How does a binder grip a site that is part helix and part strand edge? On this TusA-related sulfurtransferase from Eubacteriales, the helical part mixes greasy aromatic rings with acidic side chains, while the strand offers backbone groups for hydrogen bonding.

The target sequence: MIQRRMTLDHPIGLHDVRKVVERIKNIGEGEELVIQMSSQDSFRAEGIFSVLDKKDYQWTAKGGHDGNDYYIVARKR

The starting nanobody: QVQLVESGGGLVQAGGSLRLSCAASRRISDFFMMAWFRQAPGKEREFVAKIVITPNYTTYGDSVKGRFTISRDNAEYLVYLQMDSLKPEDTAVYYCAADRKPTSSTRAEDFDYWGQGTQVTVSS

This is the structural model for those sequences.
Amino acid sequence: MIQRRMTLDHPIGLHDVRKVVERIKNIGEGEELVIQMSSQDSFRAEGIFSVLDKKDYQWTAKGGHDGNDYYIVARKR
Amino acid sequence: QVQLVESGGGLVQAGGSLRLSCAASRRISDFFMMAWFRQAPGKEREFVAKIVITPNYTTYGDSVKGRFTISRDNAEYLVYLQMDSLKPEDTAVYYCAADRKPTSSTRAEDFDYWGQGTQVTVSS
């Protein structure tokens, strides 16, 4: 499994959802996209989950071990 | 130790409404995701609804879209399932479930914590 990473700058907004949409198009089989953001932005992540579900990607989410970061890991379903 | 306790089940006529509650032994903000599943006799457990606690992102099973609503109480230890326009085929034991990490999965096997269930019976 190959992990590809992107980091979204605080504060996240609609332009970040578009970045995710464009980036996920380049993720092939056997690859995952790791989307990193500030934990302060986790309440703004609804649009990211929505586009991943609509485009039929599976995902998980987790906090970083120090509580400063929030991660969404996506791959083709 | 996490405990989940469902309540609000009962007998209701078709077309009626019920609201189920799931009481958690910890603040719901300590979870990443909570969900409702249901199981009718002789059938497999079926996904009903889930909520990613932050940011309140909700999804629904196809059979309940537009009729059921999952929600939560930020100040308390409760997640709700509002069930409207109930049908006899909604008759089942309803289970509350929680996972420490939010996931796109709707499979029962991917949830760590479960309640004991509450019976909902919808009569014709």

All structures and binding effects here are computed, not measured, and may be mistaken. Numbering runs sequentially along each chain rather than by an antibody scheme, and every substitution is in the binder.

At the start, the binder's CDR2 loop meets the helical part through Thr54, Pro55 and Tyr57. Its CDR3 loop follows the strand, with Pro102 and Ser104 forming backbone hydrogen bonds to target Ala61 and Trp59, respectively.

Problem: If we introduce Val52Phe, Pro102Leu and Ser104Ile, should we expect improvement?

Solution: No, expect a decline, so the start remains our working design. All three original residues touch target Trp59, and the variant has no reliable pose. Larger side chains may crowd this patch.

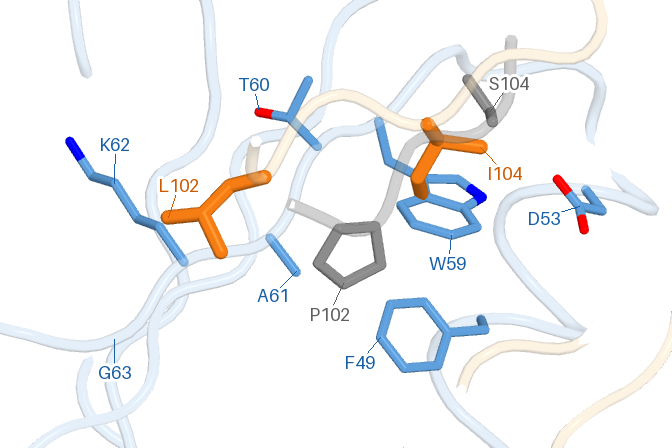
Pro102Leu and Ser104Ile are overlaid on the earlier pose near target Trp59 and Ala61, with old side chains gray, new ones orange and target residues blue. The close-ups each come from a single predicted structure, whose polar contacts are dashed; the text follows the consensus of the predictions, so the two can differ.

Problem: Would Phe32Met and Thr103Lys change how the nanobody binds?

Solution: Yes, it is predicted to bind far more strongly, and both substitutions carry forward. Lys103 rests against target Thr60 as threonine did, position 32 has no steady contact before or after, and binder Val52 loses its packing against target Trp59. These contacts do not explain the gain.

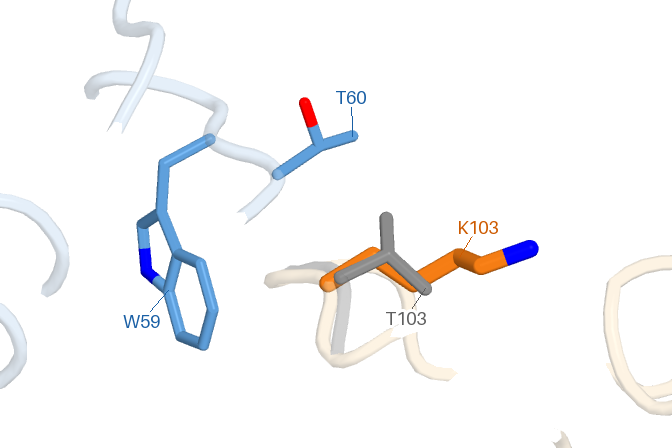
Thr103Lys is shown beside target Trp59 and Thr60.

Problem: Any binding penalty from Lys103His and Ser104Asp?

Solution: Yes, a large predicted penalty. The original pair lies along target Gln58, Trp59 and Thr60, but the variant cannot be placed reliably. A carboxylate may suit this stretch of backbone poorly.

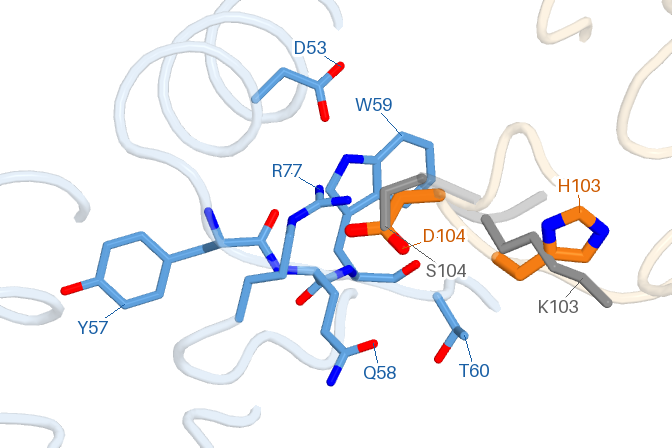
Lys103His and Ser104Asp are overlaid on the earlier pose near target Gln58, Trp59 and Thr60.

Problem: Briefly, what do Pro55Leu and Pro102Tyr do to binding?

Solution: They greatly impair modelled binding. Pro55 nestles against target Phe43, Ala45, Glu46 and Phe49, and Pro102 against Ala61. No convincing pose survives their replacement, perhaps because both loops gain bulk and lose rigidity.

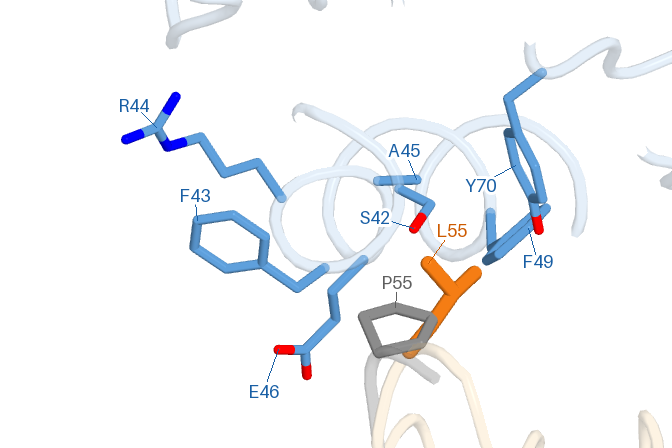
Pro55Leu is overlaid on the earlier pose near target Phe43 and Phe49.

Problem: I'm curious: do Tyr57Asp, Lys103Asn and Ser104Ala leave the target more firmly bound?

Solution: No, far less firmly in the prediction, with no dependable pose. Binder Tyr57 covers target Glu46, Phe49 and Ser50 and hydrogen-bonds to Asp53. Aspartate there would plausibly repel the two acids, while alanine removes the hydroxyl at 104.

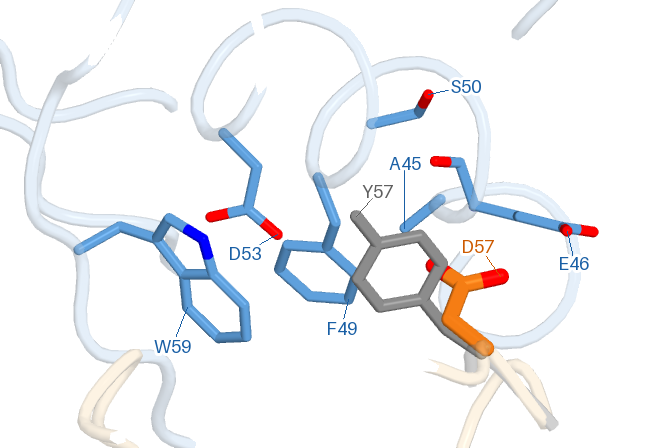
Tyr57Asp is overlaid on the earlier pose near target Glu46 and Asp53.

Problem: Should we expect Val52Thr, Pro55Ala and Ser104Lys to improve the binder?

Solution: No, expect a steep decline. Val52 only grazes the target, whereas Pro55 sits on the helix and Ser104 on the strand. Disturbing both patches may be too much, though the variant's placement is too uncertain to tell.

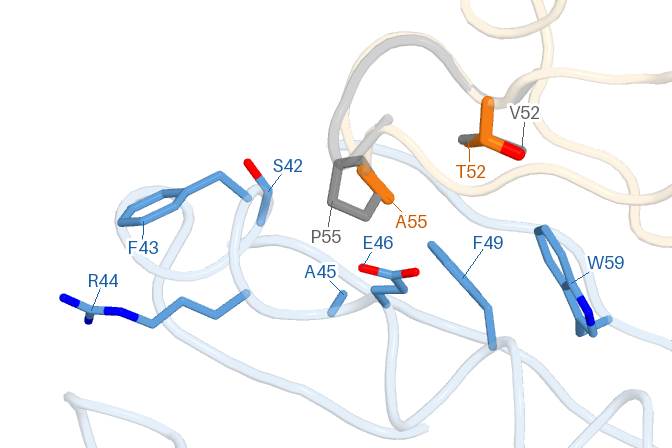
Pro55Ala and Val52Thr are overlaid on the earlier pose near target Phe49 and Trp59.

Problem: Would Val52Leu, Pro102Val and Ser104Leu make any difference to binding?

Solution: Yes, predicted binding is far weaker. Pro102 and Ser104 supply the backbone bonds to the target strand, and no trustworthy pose emerges with these replacements. Greasier side chains apparently cannot stand in for that fit.

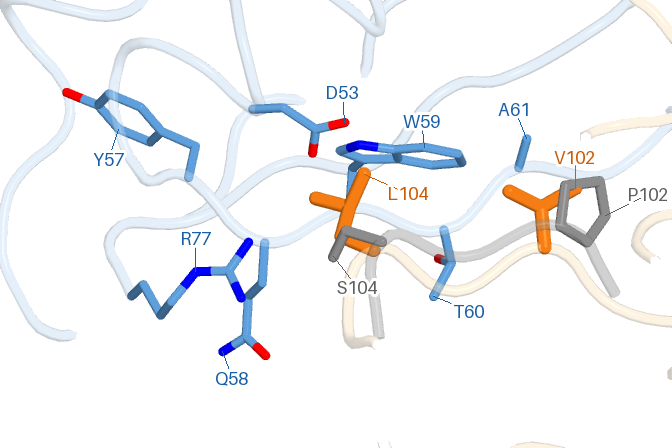
Ser104Leu and Pro102Val are overlaid on the earlier pose near target Trp59 and Ala61.

Problem: Is there a binding penalty from Pro55Ala and Lys103Asn?

Solution: None; the prediction is a bonus, and this becomes the working design. Ala55 keeps only target Phe49, and Asn103 still meets Thr60. Binder Thr54 loses target Ser42 and Phe43, and binder Tyr57 stops packing against Asp53 but keeps its hydrogen bond, so contacts do not explain the gain. Each substitution appeared earlier in a losing variant that also replaced Ser104, which casts suspicion on losing that serine.

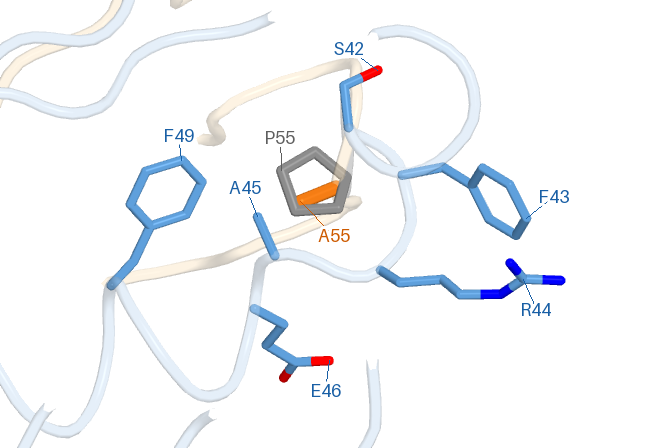
Pro55Ala is shown beside target Phe43 and Phe49.

Problem: In brief, how do Tyr57Phe and Ser104Asn affect binding?

Solution: They are predicted to impair it severely, leaving no clear pose. Phenylalanine lacks the hydroxyl for bonding to target Asp53, and asparagine may fit poorly where serine meets target Trp59.

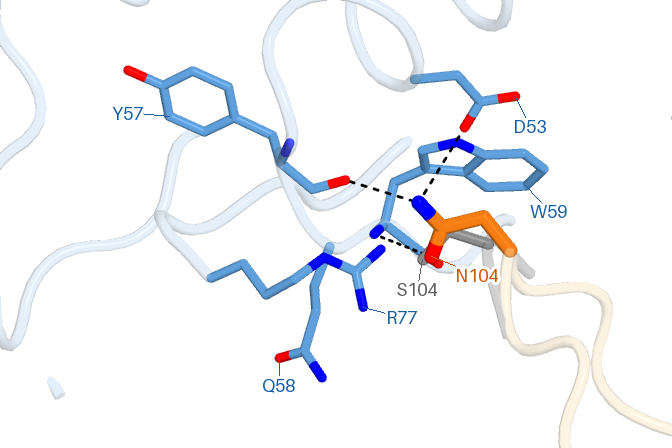
Ser104Asn is shown with target Gln58 and Trp59.

Problem: What is your view: do Tyr57Gln and Lys101Asn hold the target more firmly?

Solution: No, expect a far looser hold. Lys101 merely brushes target Ala61, so losing the tyrosine ring from the target helix seems the likelier cause, though there is no reliable pose to inspect.

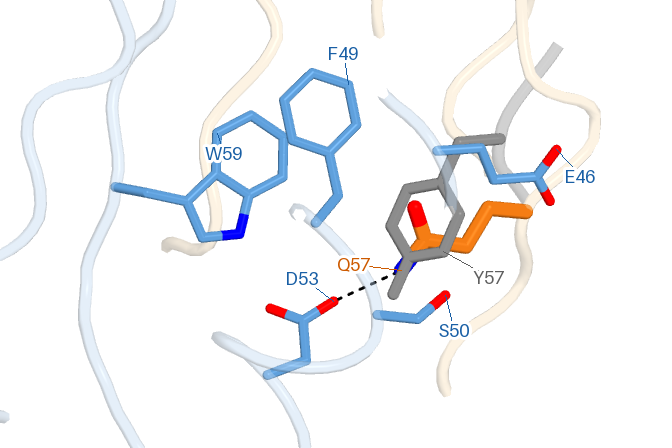
Tyr57Gln is shown with target Glu46, Phe49 and Asp53.

Problem: If we introduce Ala55Pro, Asp99Arg and Lys101Gly, should the binder improve?

Solution: Yes, improvement is expected, and all three enter the working design. Pro55 regains target Phe43, Ala45 and Glu46, and binder Thr54 again meets Ser42 and Phe43. Neither Arg99 nor Gly101 makes steady contact. Restored packing may help, but alanine also featured in a gain, so proline cannot take the credit alone.

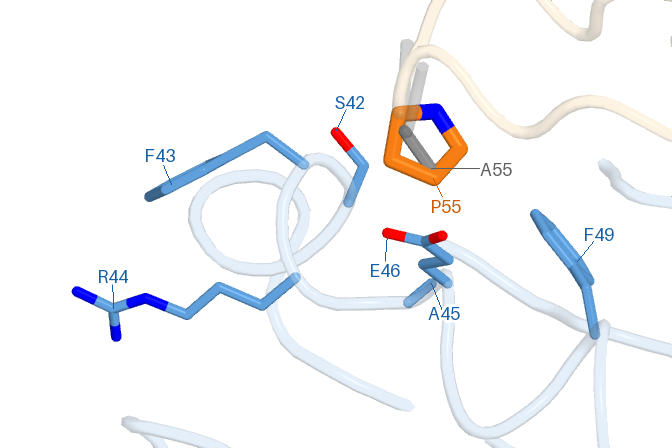
Ala55Pro is shown beside target Phe43, Ala45, Glu46 and Phe49.

Problem: Would the nanobody bind any differently with Phe31Arg and Asn103Thr?

Solution: No, predicted binding is essentially the same, and the working design stays. In CDR1, Phe31 lies against target Ala61 and Lys62, whereas arginine only skims Lys62, Gly63 and Tyr70. Thr103 trades packing for hydrogen bonds to target Thr60 and the Trp59 backbone. A loss and a gain may cancel.

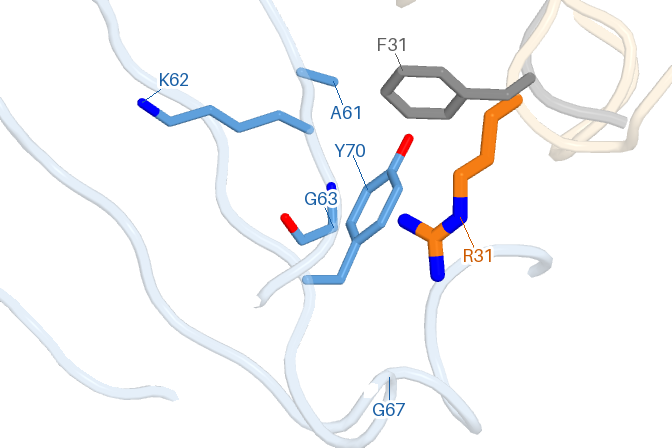
Phe31Arg is shown with target Ala61, Lys62 and Tyr70.

Problem: Do Phe31Ser and Thr59Asp carry a binding penalty?

Solution: Yes, a heavy one is computed. Ser31 loses the ring's contacts with target Ala61 and Lys62. Binder Thr59 lightly touches target Asp53, and aspartate puts a like charge beside it. Lost packing and repulsion probably both contribute.

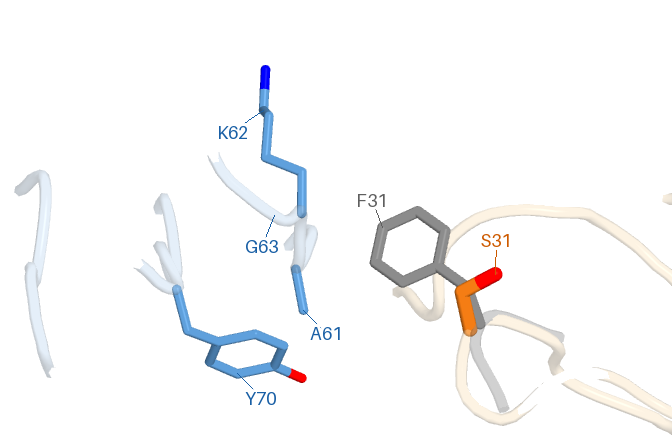
Phe31Ser is shown with target Ala61 and Lys62.

Problem: Briefly: Pro55Tyr, Tyr57Phe and binding?

Solution: Greatly impaired, by prediction. Tyr55 keeps target Phe43 and Phe49, adds Ser42 and a hydrogen bond to Tyr70, but loses Ala45 and Glu46; binder Thr54 loses Ser42. Phe57 retains its packing but not the bond to target Asp53. The new contacts apparently do not repay the losses.

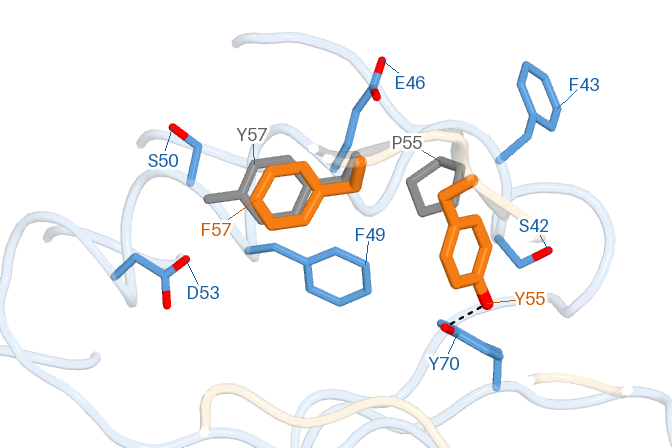
Pro55Tyr and Tyr57Phe are shown with target Phe49, Asp53 and Tyr70.

Problem: I'd welcome your insight: is the target bound more firmly with Phe31Glu and Pro55Leu?

Solution: No, far less firmly as modelled. Glu31 gives up the packing against target Ala61 and Lys62. Leu55 touches the same residues as proline, yet binder Thr54 loses target Ser42 and Phe43, suggesting that proline helps position its neighbor.

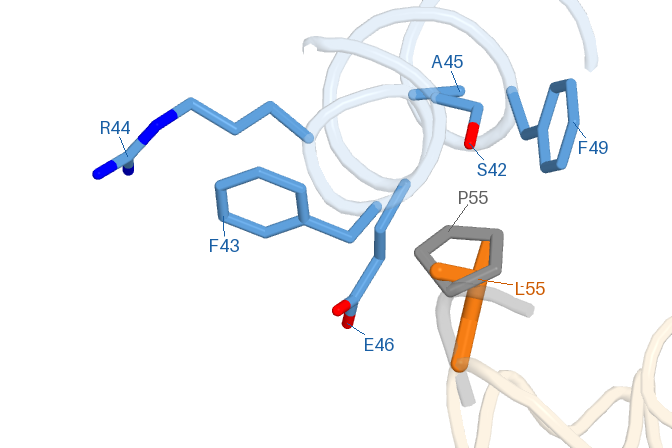
Pro55Leu is shown with target Ser42, Phe43 and Phe49.

Problem: Should we expect improvement from Thr59Ile and Ser104Pro?

Solution: No, expect a sharp decline, with no settled pose. Binder Thr59 hardly reaches the target, but Ser104 pairs with the backbone of target Trp59. Proline has neither a backbone NH nor a hydroxyl, so it plausibly breaks that pairing.

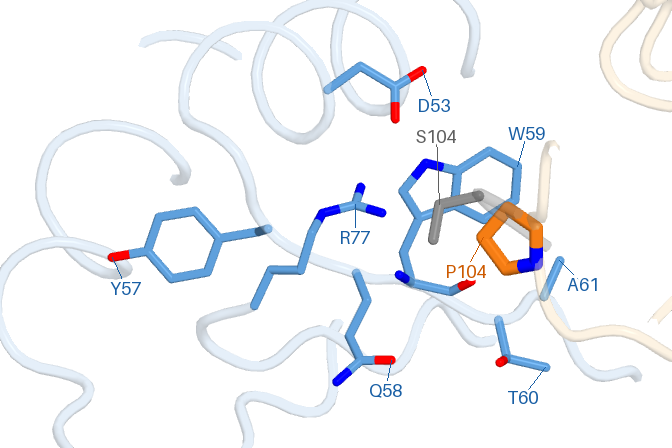
Ser104Pro is overlaid on the earlier pose near target Gln58 and Trp59.

Problem: Would Tyr57Phe and Ser104Thr alter binding?

Solution: Yes, it is predicted to be far weaker. The nanobody adopts a different pose, where neither residue steadily touches the target. A missing hydroxyl and an added methyl may together unsettle the bonds to target Asp53 and Trp59.

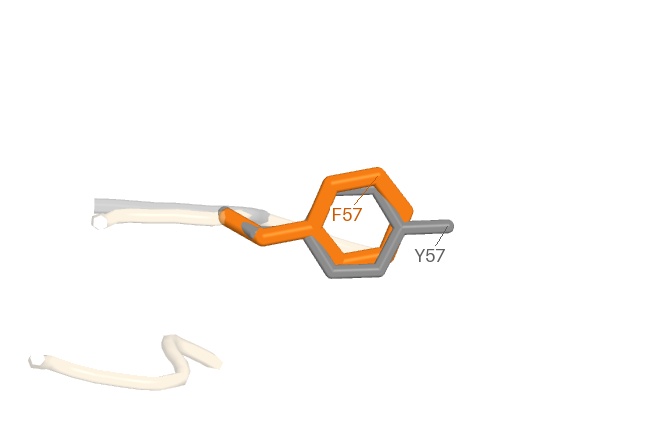
Tyr57Phe is shown with the old binder overlaid on the new pose, with no target residue close enough to draw.

The best design overall carries Phe32Met, Asp99Arg, Lys101Gly and Thr103Asn. It is predicted to be far better than the start, with a confidently modelled interface.

Its sequence: QVQLVESGGGLVQAGGSLRLSCAASRRISDFMMMAWFRQAPGKEREFVAKIVITPNYTTYGDSVKGRFTISRDNAEYLVYLQMDSLKPEDTAVYYCAARRGPNSSTRAEDFDYWGQGTQVTVSS

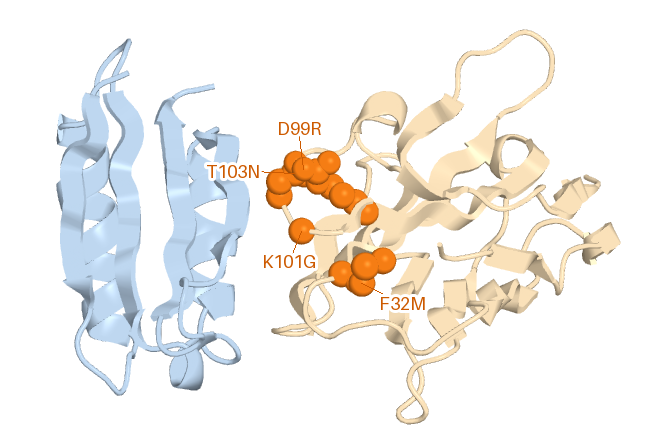
The final complex shows the target in pale blue and the binder in pale orange, with side chains that differ from the start as orange spheres.

What does this target want? On the helical side, the predictions favor binder Thr54, a compact residue at 55 (proline packs more widely, though alanine is tolerated), and Tyr57, whose ring meets target Phe49 and whose hydroxyl suits target Asp53. Along the strand, they favor binder Pro102 and a small Ser104 for backbone pairing, with the ring of Phe31 packed nearby. Position 103 accepts several polar side chains.

The predictions disfavor acids near target Asp53, bulk at binder position 55, serine or glutamate at 31, and every tested replacement of binder Tyr57, Pro102 or Ser104. Because substitutions always come in groups here, each of these preferences remains an inference.